Fitting a nanobody to a winged helix-turn-helix regulator

A binding site made of hydrocarbon side chains mixed with charged ones poses a chemical problem: a partner must cover the nonpolar surface without stranding polar groups away from water. The site here, on a winged helix-turn-helix transcriptional regulator from a Nitrospirota bacterium, sets leucines, methionines and a phenylalanine beside arginine, lysine and aspartate. All structures and effects on binding described below are computed by a structure prediction model, and none is measured at the bench.

Target sequence: MKLFSDTTRLRVMMVLARKELCVCQIMGVLGISQPLVSRNLAMLNDAGLIDERKEGKLVFYSLNKGLPEAQKKTIELLQEMTEDDKTFSDDLKSLRECEEFQQKAGKCDMNTFKEFMSMKSKKIPVACKMEV

Starting nanobody: QVKLEESGGGLVQAGGSLRLSCAASERLSDNDVVAWFRQAPGAEREFVAVILWGSGYTYYADSVKGRFTISRDNAKVTVYLQMNNLKREDTAVYFCAVGSDIFAALDPNGYKYWGQGTQVTVSS

Predicted complex (target, then binder):
Amino acid sequence: MKLFSDTTRLRVMMVLARKELCVCQIMGVLGISQPLVSRNLAMLNDAGLIDERKEGKLVFYSLNKGLPEAQKKTIELLQEMTEDDKTFSDDLKSLRECEEFQQKAGKCDMNTFKEFMSMKSKKIPVACKMEV
Amino acid sequence: QVKLEESGGGLVQAGGSLRLSCAASERLSDNDVVAWFRQAPGAEREFVAVILWGSGYTYYADSVKGRFTISRDNAKVTVYLQMNNLKREDTAVYFCAVGSDIFAALDPNGYKYWGQGTQVTVSS
């Protein structure tokens, strides 16, 4: 059963509920284009669900630490709802692989992300444009 | 504008059953959420059950799990709440609501369209 007709916003939210990520990391973990990631981040930000933090030229996104209890419970509901879904479970596996790859590489930079994306044997999106 | 028409409320003895209906005036999108809330006299509106229109996934408040069932008929654009083994504490005005923000599915403030409400009264 398909959980949603367009699941990208939920997929972005479910990985951000686990870890602070930049656009390139989200692109690599989900295997989707930068425009899609950016659009969904804007929607989540407009909804007050995520925070951004600038570090040099990179912007990092994370779950809003000040969510009202009703929204925190909704995020928990969504985590439970998606835990048996293959797409979402694959996303979380991809997130763990990305973390392990970056720790072993000893760096968190654009070349490391390009290597990770190449390893996934998927059509590689344009490299993250936020590195300059 | 989505208009919601609720029906099926009434007076019932404890242990009895009722089925509420909520008909929408327009087709809903796969990303819409439809929920039932209820409000007892002097209380705040509380969540009862939700169904995700596209997937049919459901979620229930703990107080109604196992007794209430939310379902949909896509062709009639209608959501149902089957209420079994009704208790006195289920007495309330029941509201149907439609929203498009899955991340606020349990929060009344996340719903844009509301029905007028239908009274459910459970006598002992």

Residues are numbered sequentially along each chain, without an antibody numbering scheme. At the outset, the binder's CDR2 lies against target L3, F4, L77 and M81, while its CDR3 reaches a largely helical surface that includes L10, M13, T74 and L78. Each design is built from the running best, initially this nanobody, and compared with it. All substitutions are in the binder.

1. The first design combines L52R and Y57L in CDR2 with S100W in CDR3. L52 rests on target F4 and M81, Y57 on target L77 and M81, and S100 has no lasting contact. Predicted binding is weaker, and the nanobody can no longer be placed with confidence. A charge beside nonpolar residues and the loss of an aromatic ring are both plausible causes.

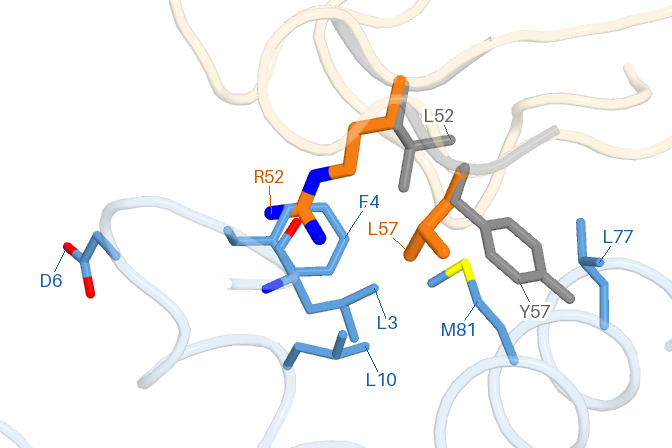
Y57L and L52R overlaid on the earlier pose near target F4, L77 and M81, with old side chains gray, new ones orange and target residues blue. These views use one predicted model apiece and draw its polar contacts as dashes; the description keeps to bonds found in a majority of the models.

2. Y57S alone replaces the ring that covers target L77 and M81 with a small hydroxyl group. The design is predicted to bind worse, and its position on the target is uncertain. Serine probably cannot span these two side chains, leaving their nonpolar surface uncovered.

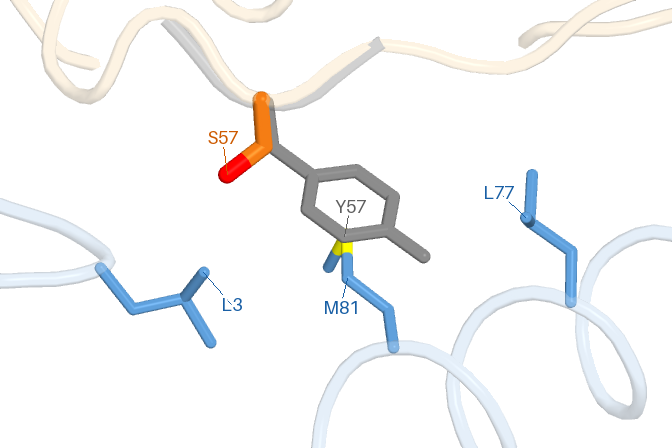
Y57S overlaid on the earlier pose, with target L3, L77 and M81.

3. In CDR3, I102A shortens a branched side chain that lies against target F4 and L78. Predicted affinity is lower. No reliable arrangement emerges, but a lone methyl group would likely leave a gap where isoleucine meets both residues.

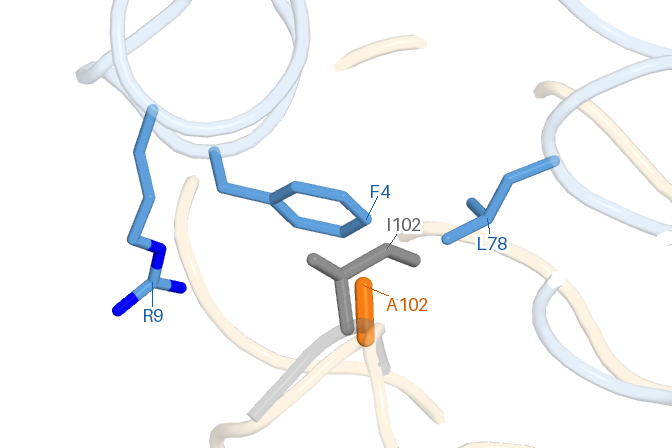
I102A beside target F4, R9 and L78.

4. V33I in CDR1 and N109S in CDR3 alter two residues that make no consistent contact with the target. Predicted binding is essentially unchanged. Neither new side chain engages the target, which may be why, and the pair is not kept.

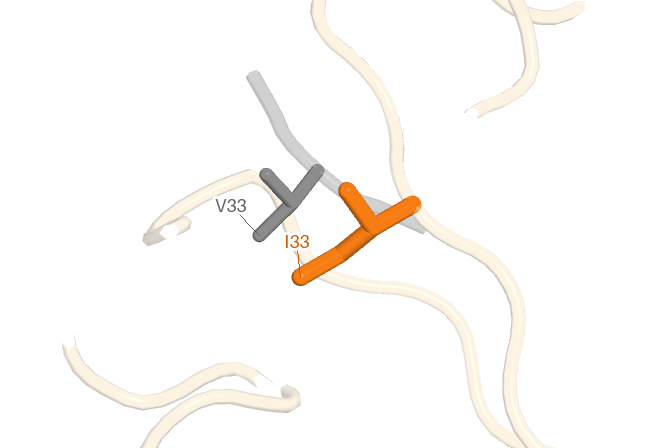
V33I, with no target residue near enough to draw.

5. D107A removes a CDR3 carboxylate that only grazes target A70. Predicted affinity stays about level, so aspartate is retained. Alanine brushes A70 just as lightly, suggesting that the charge makes little net difference in this setting.

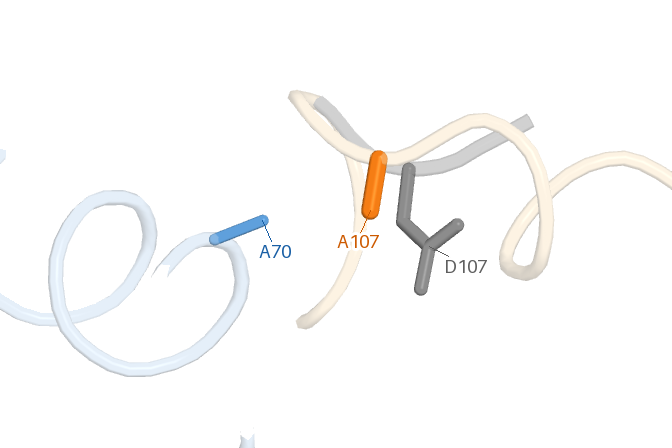
D107A next to target A70.

6. S55E adds a charge where CDR2 touches target L3, and L106N puts an amide where CDR3 meets target K73 and T74. The result is a predicted loss, with no well-defined complex. Leucine can lie along the hydrocarbon stem of lysine and the methyl of threonine, a role asparagine may fill poorly, though glutamate beside L3 could equally be responsible.

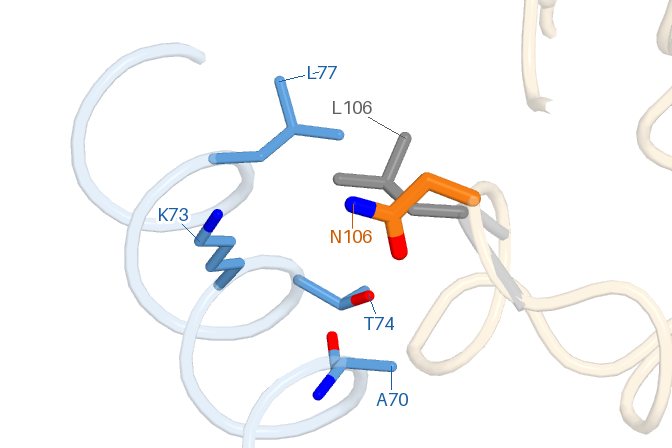
L106N overlaid on the earlier pose, with target A70, K73, T74 and L77.

7. Y59M, L106T and D107Y all face one helical stretch of the target, where Y59 of CDR2 contacts L77, L106 contacts K73 and T74, and D107 skims A70. Together they weaken predicted binding, and the placement becomes unreliable. Trading a ring and a leucine for smaller groups may thin the packing, or the new tyrosine may crowd it.

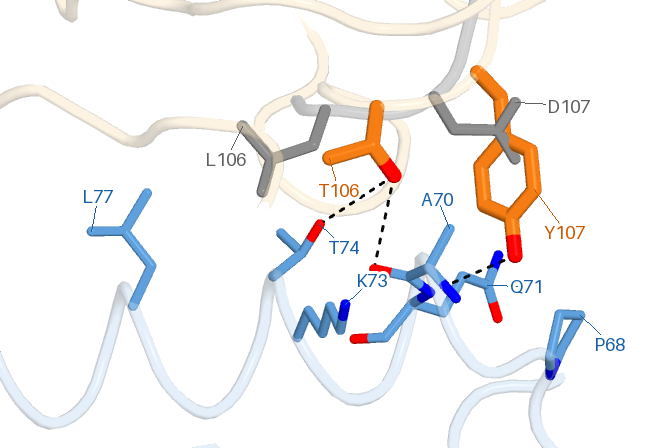
L106T and D107Y near target A70, Q71, K73 and T74.

8. The next design carries N31Y, S100N and L106I. N31 of CDR1 lightly touches target F4, S5 and D6, S100 has no regular partner, and L106 leans on target K73 and T74. This nanobody is predicted to bind worse and finds no convincing seat. Isoleucine preserves hydrophobicity, so its branching near the backbone may matter, but so may the bulk of tyrosine beside the target's loop.

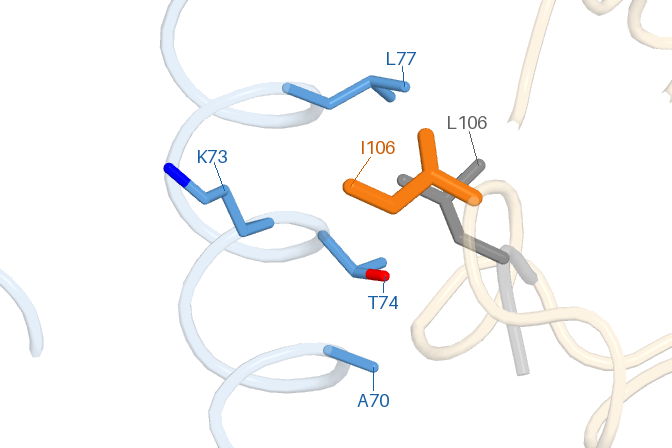
L106I with target A70, K73, T74 and L77.

9. D30L in CDR1 accompanies Y59L and F103M. D30 has no stable contact, Y59 covers target L77, and F103 of CDR3 nestles among target R9, L10, M13, L44, L49 and L78. Lower affinity is predicted, without a dependable structure. Flexible methionine may fill this pocket less well than a flat, rigid ring, although its effect is not isolated.

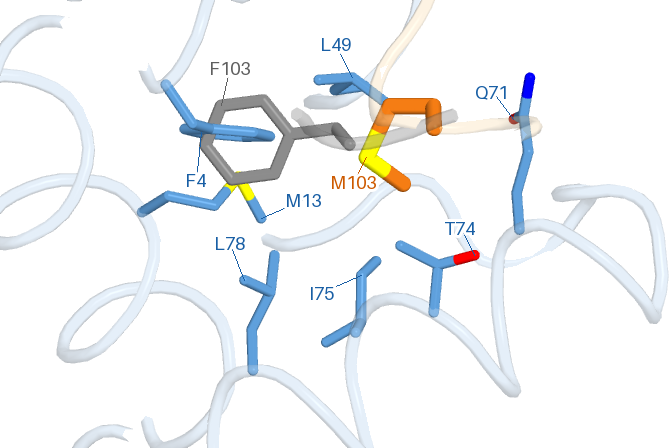
F103M among target residues including M13, L49, I75 and L78.

10. Y59W and L106W place tryptophans where the old residues meet target L77 and the K73–T74 pair, respectively. Predicted binding is weaker, and the new contacts cannot be assigned. Two indole rings along the same stretch of helix may be more than the interface can accommodate.

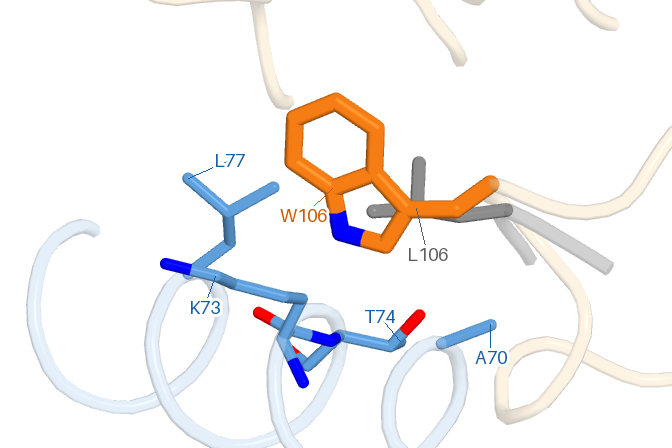
L106W with target A70, K73, T74 and L77.

11. I102H exchanges the aliphatic side chain on target F4 and L78 for an imidazole. A predicted loss follows, with the binding geometry left in doubt. Taken with I102A, this suggests that the position needs both bulk and nonpolar character.

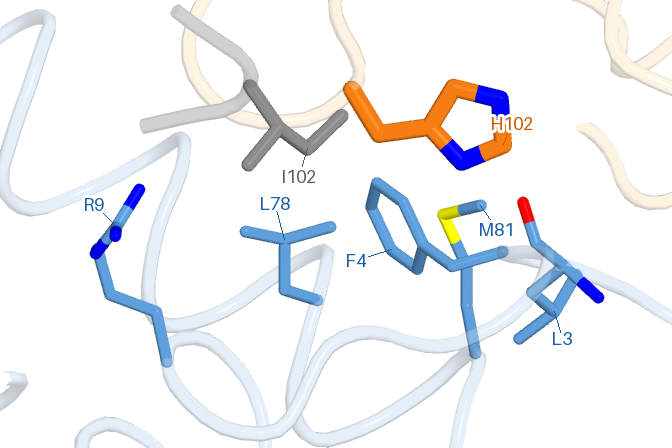
I102H near target F4, R9, L78 and M81.

12. D30L, S100R and A105M are made together, still on the starting nanobody. D30 and S100 have no persistent contacts, and A105 in CDR3 just reaches target T74. Predicted binding is far stronger, and this design becomes the running best. M105 lies across target T74, L77 and L78, binder N31 gains a hydrogen bond to target S5, and L30 and R100 remain unengaged. Methionine plausibly fills nonpolar space that alanine leaves open, but the gain belongs to all three substitutions as a set.

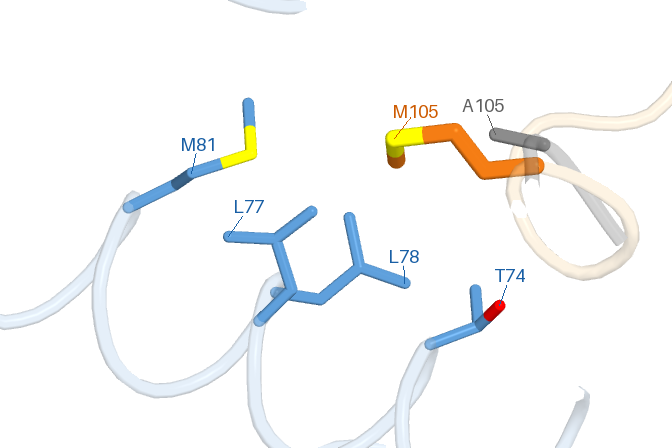
A105M with target T74, L77, L78 and M81.

13. D107L replaces an aspartate that, in the new running best, rests against target A70. Predicted affinity is lower. The nanobody shifts, and L107 only grazes target A47. Binder F47 now meets target L77, and Y59 touches and hydrogen-bonds to target E80, but F103 loses target M13 and L78 while M105 loses T74. The added contacts apparently fail to repay the loosening of CDR3.

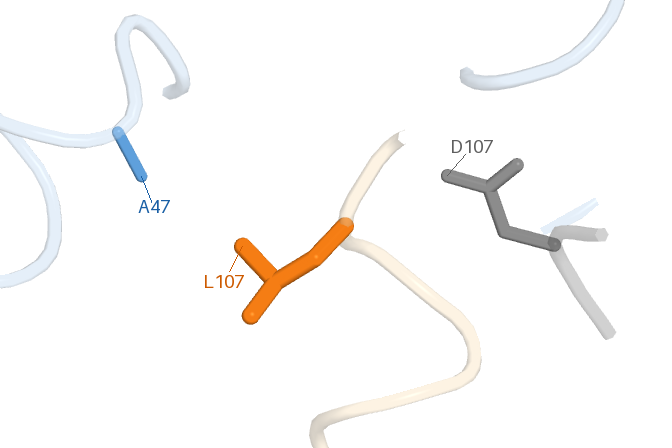
D107L near target A47, with the old binder overlaid on the new pose.

14. V33I and R100T are applied to design 12, in which neither old residue holds a contact with the target. The variant is predicted to bind better and takes over as the running best. I33 and T100 make no regular contact either, so contacts do not explain the result. An effect on loop conformation is possible.

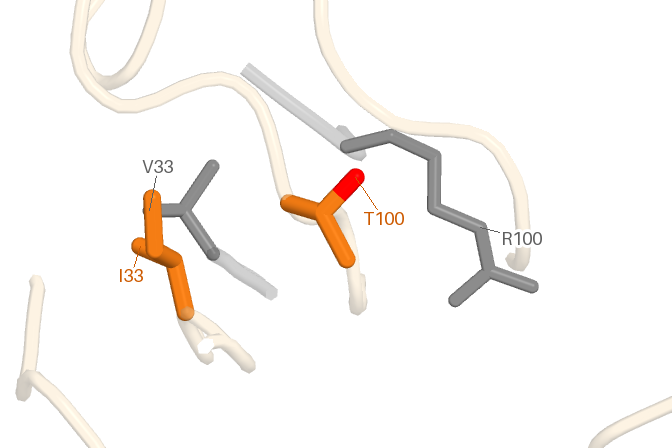
R100T and V33I, with no target residue near enough to draw.

15. D107L is now made on design 14, where the aspartate has no steady partner on the target. It brings a predicted gain and is carried forward. L107 settles against target A70 and Q71, probably burying the alanine methyl and the methylenes of glutamine. The contrast with design 13 shows a dependence on binder position 33, 100 or both, perhaps through the way CDR3 is held.

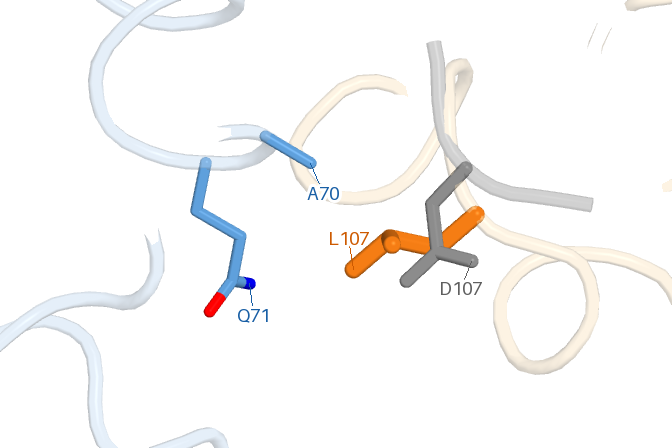
D107L beside target A70 and Q71.

16. I102L, F103Y and L106E change three CDR3 residues. I102 sits on target F4 and L78, F103 occupies the pocket around target L10, M13 and L49, and L106 touches target K73. Predicted affinity is much lower, and no trustworthy complex results. Burying a tyrosine hydroxyl without a partner could be costly, as could reshaping position 102. Any attraction between glutamate and K73 seems insufficient to compensate.

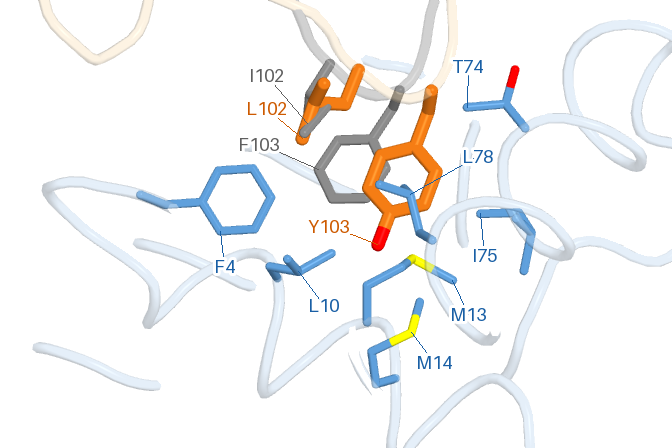
F103Y and I102L overlaid on the earlier pose, with target F4, L10, M13 and L78.

17. F103W enlarges the ring in that same pocket, and L107W enlarges the residue on target A70 and Q71. The predicted loss is large, leaving the nanobody's orientation unresolved. Although no design changes position 103 alone, the results with methionine, tyrosine and tryptophan all fit a pocket closely matched to phenylalanine.

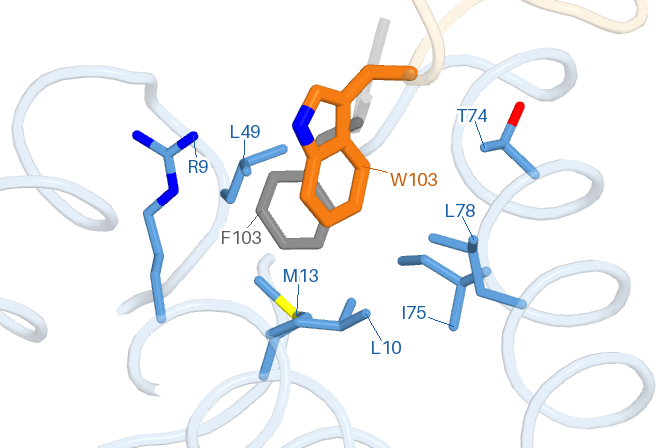
F103W among target R9, L10, M13, L49 and L78.

18. D32N neutralizes a charge in CDR1 and K112D reverses one in CDR3, both at positions without sustained target contact. Predicted binding is about the same, and the running best stands. The new residues also stay unengaged, so these charges probably face solvent.

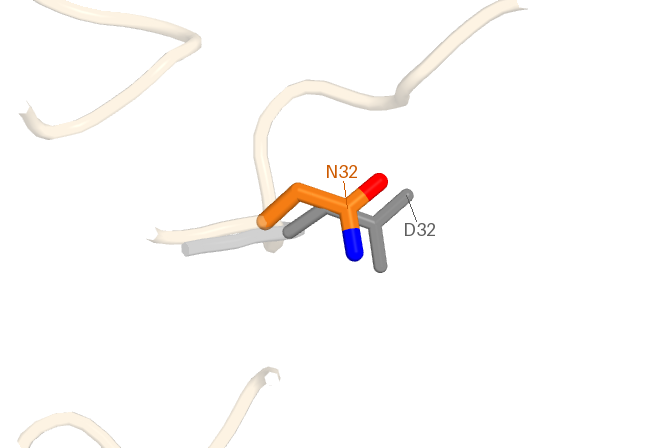
D32N, with no target residue near enough to draw.

The best design overall is design 15, which differs from the start by D30L, V33I, S100T, A105M and D107L. It is predicted to bind far better than the starting nanobody, although confidence in its modelled interface is only moderate.

Final nanobody: QVKLEESGGGLVQAGGSLRLSCAASERLSLNDIVAWFRQAPGAEREFVAVILWGSGYTYYADSVKGRFTISRDNAKVTVYLQMNNLKREDTAVYFCAVGTDIFAMLLPNGYKYWGQGTQVTVSS

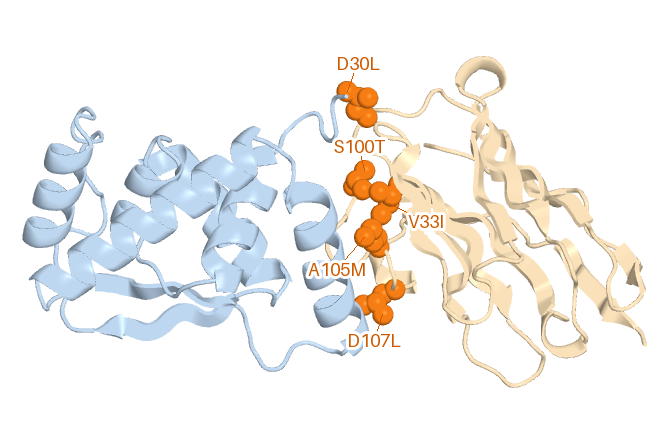
The final complex, with the target pale blue, the binder pale orange and side chains that differ from the start as orange spheres.

For this target, the predictions favor a closely fitted, nonpolar CDR3. At its center, phenylalanine at binder position 103 occupies the pocket formed by target R9, L10, M13, L44, L49 and L78, and isoleucine at 102 covers target F4 and L78. Aliphatic or similarly nonpolar side chains extend the surface: M105 on target T74 and L77, L106 on K73, and L107 on A70 and Q71, the last favored only once binder I33 and T100 are present. In CDR2, L52 and Y57 cover target M81 and Y59 lies on K73 and L77, while N31 of CDR1 supplies hydrogen bonding to target S5, including its backbone.

The clearest things to avoid are a small or polar residue at 102 and a small polar one at 57, since single substitutions there lower predicted affinity. Replacing Y59, F103 or L106, or adding charge at 52 or 55, is also disfavored, though only tested in combination. The predictions reward keeping this core and adding moderately sized nonpolar groups at its edge, with each addition judged in the sequence that will carry it.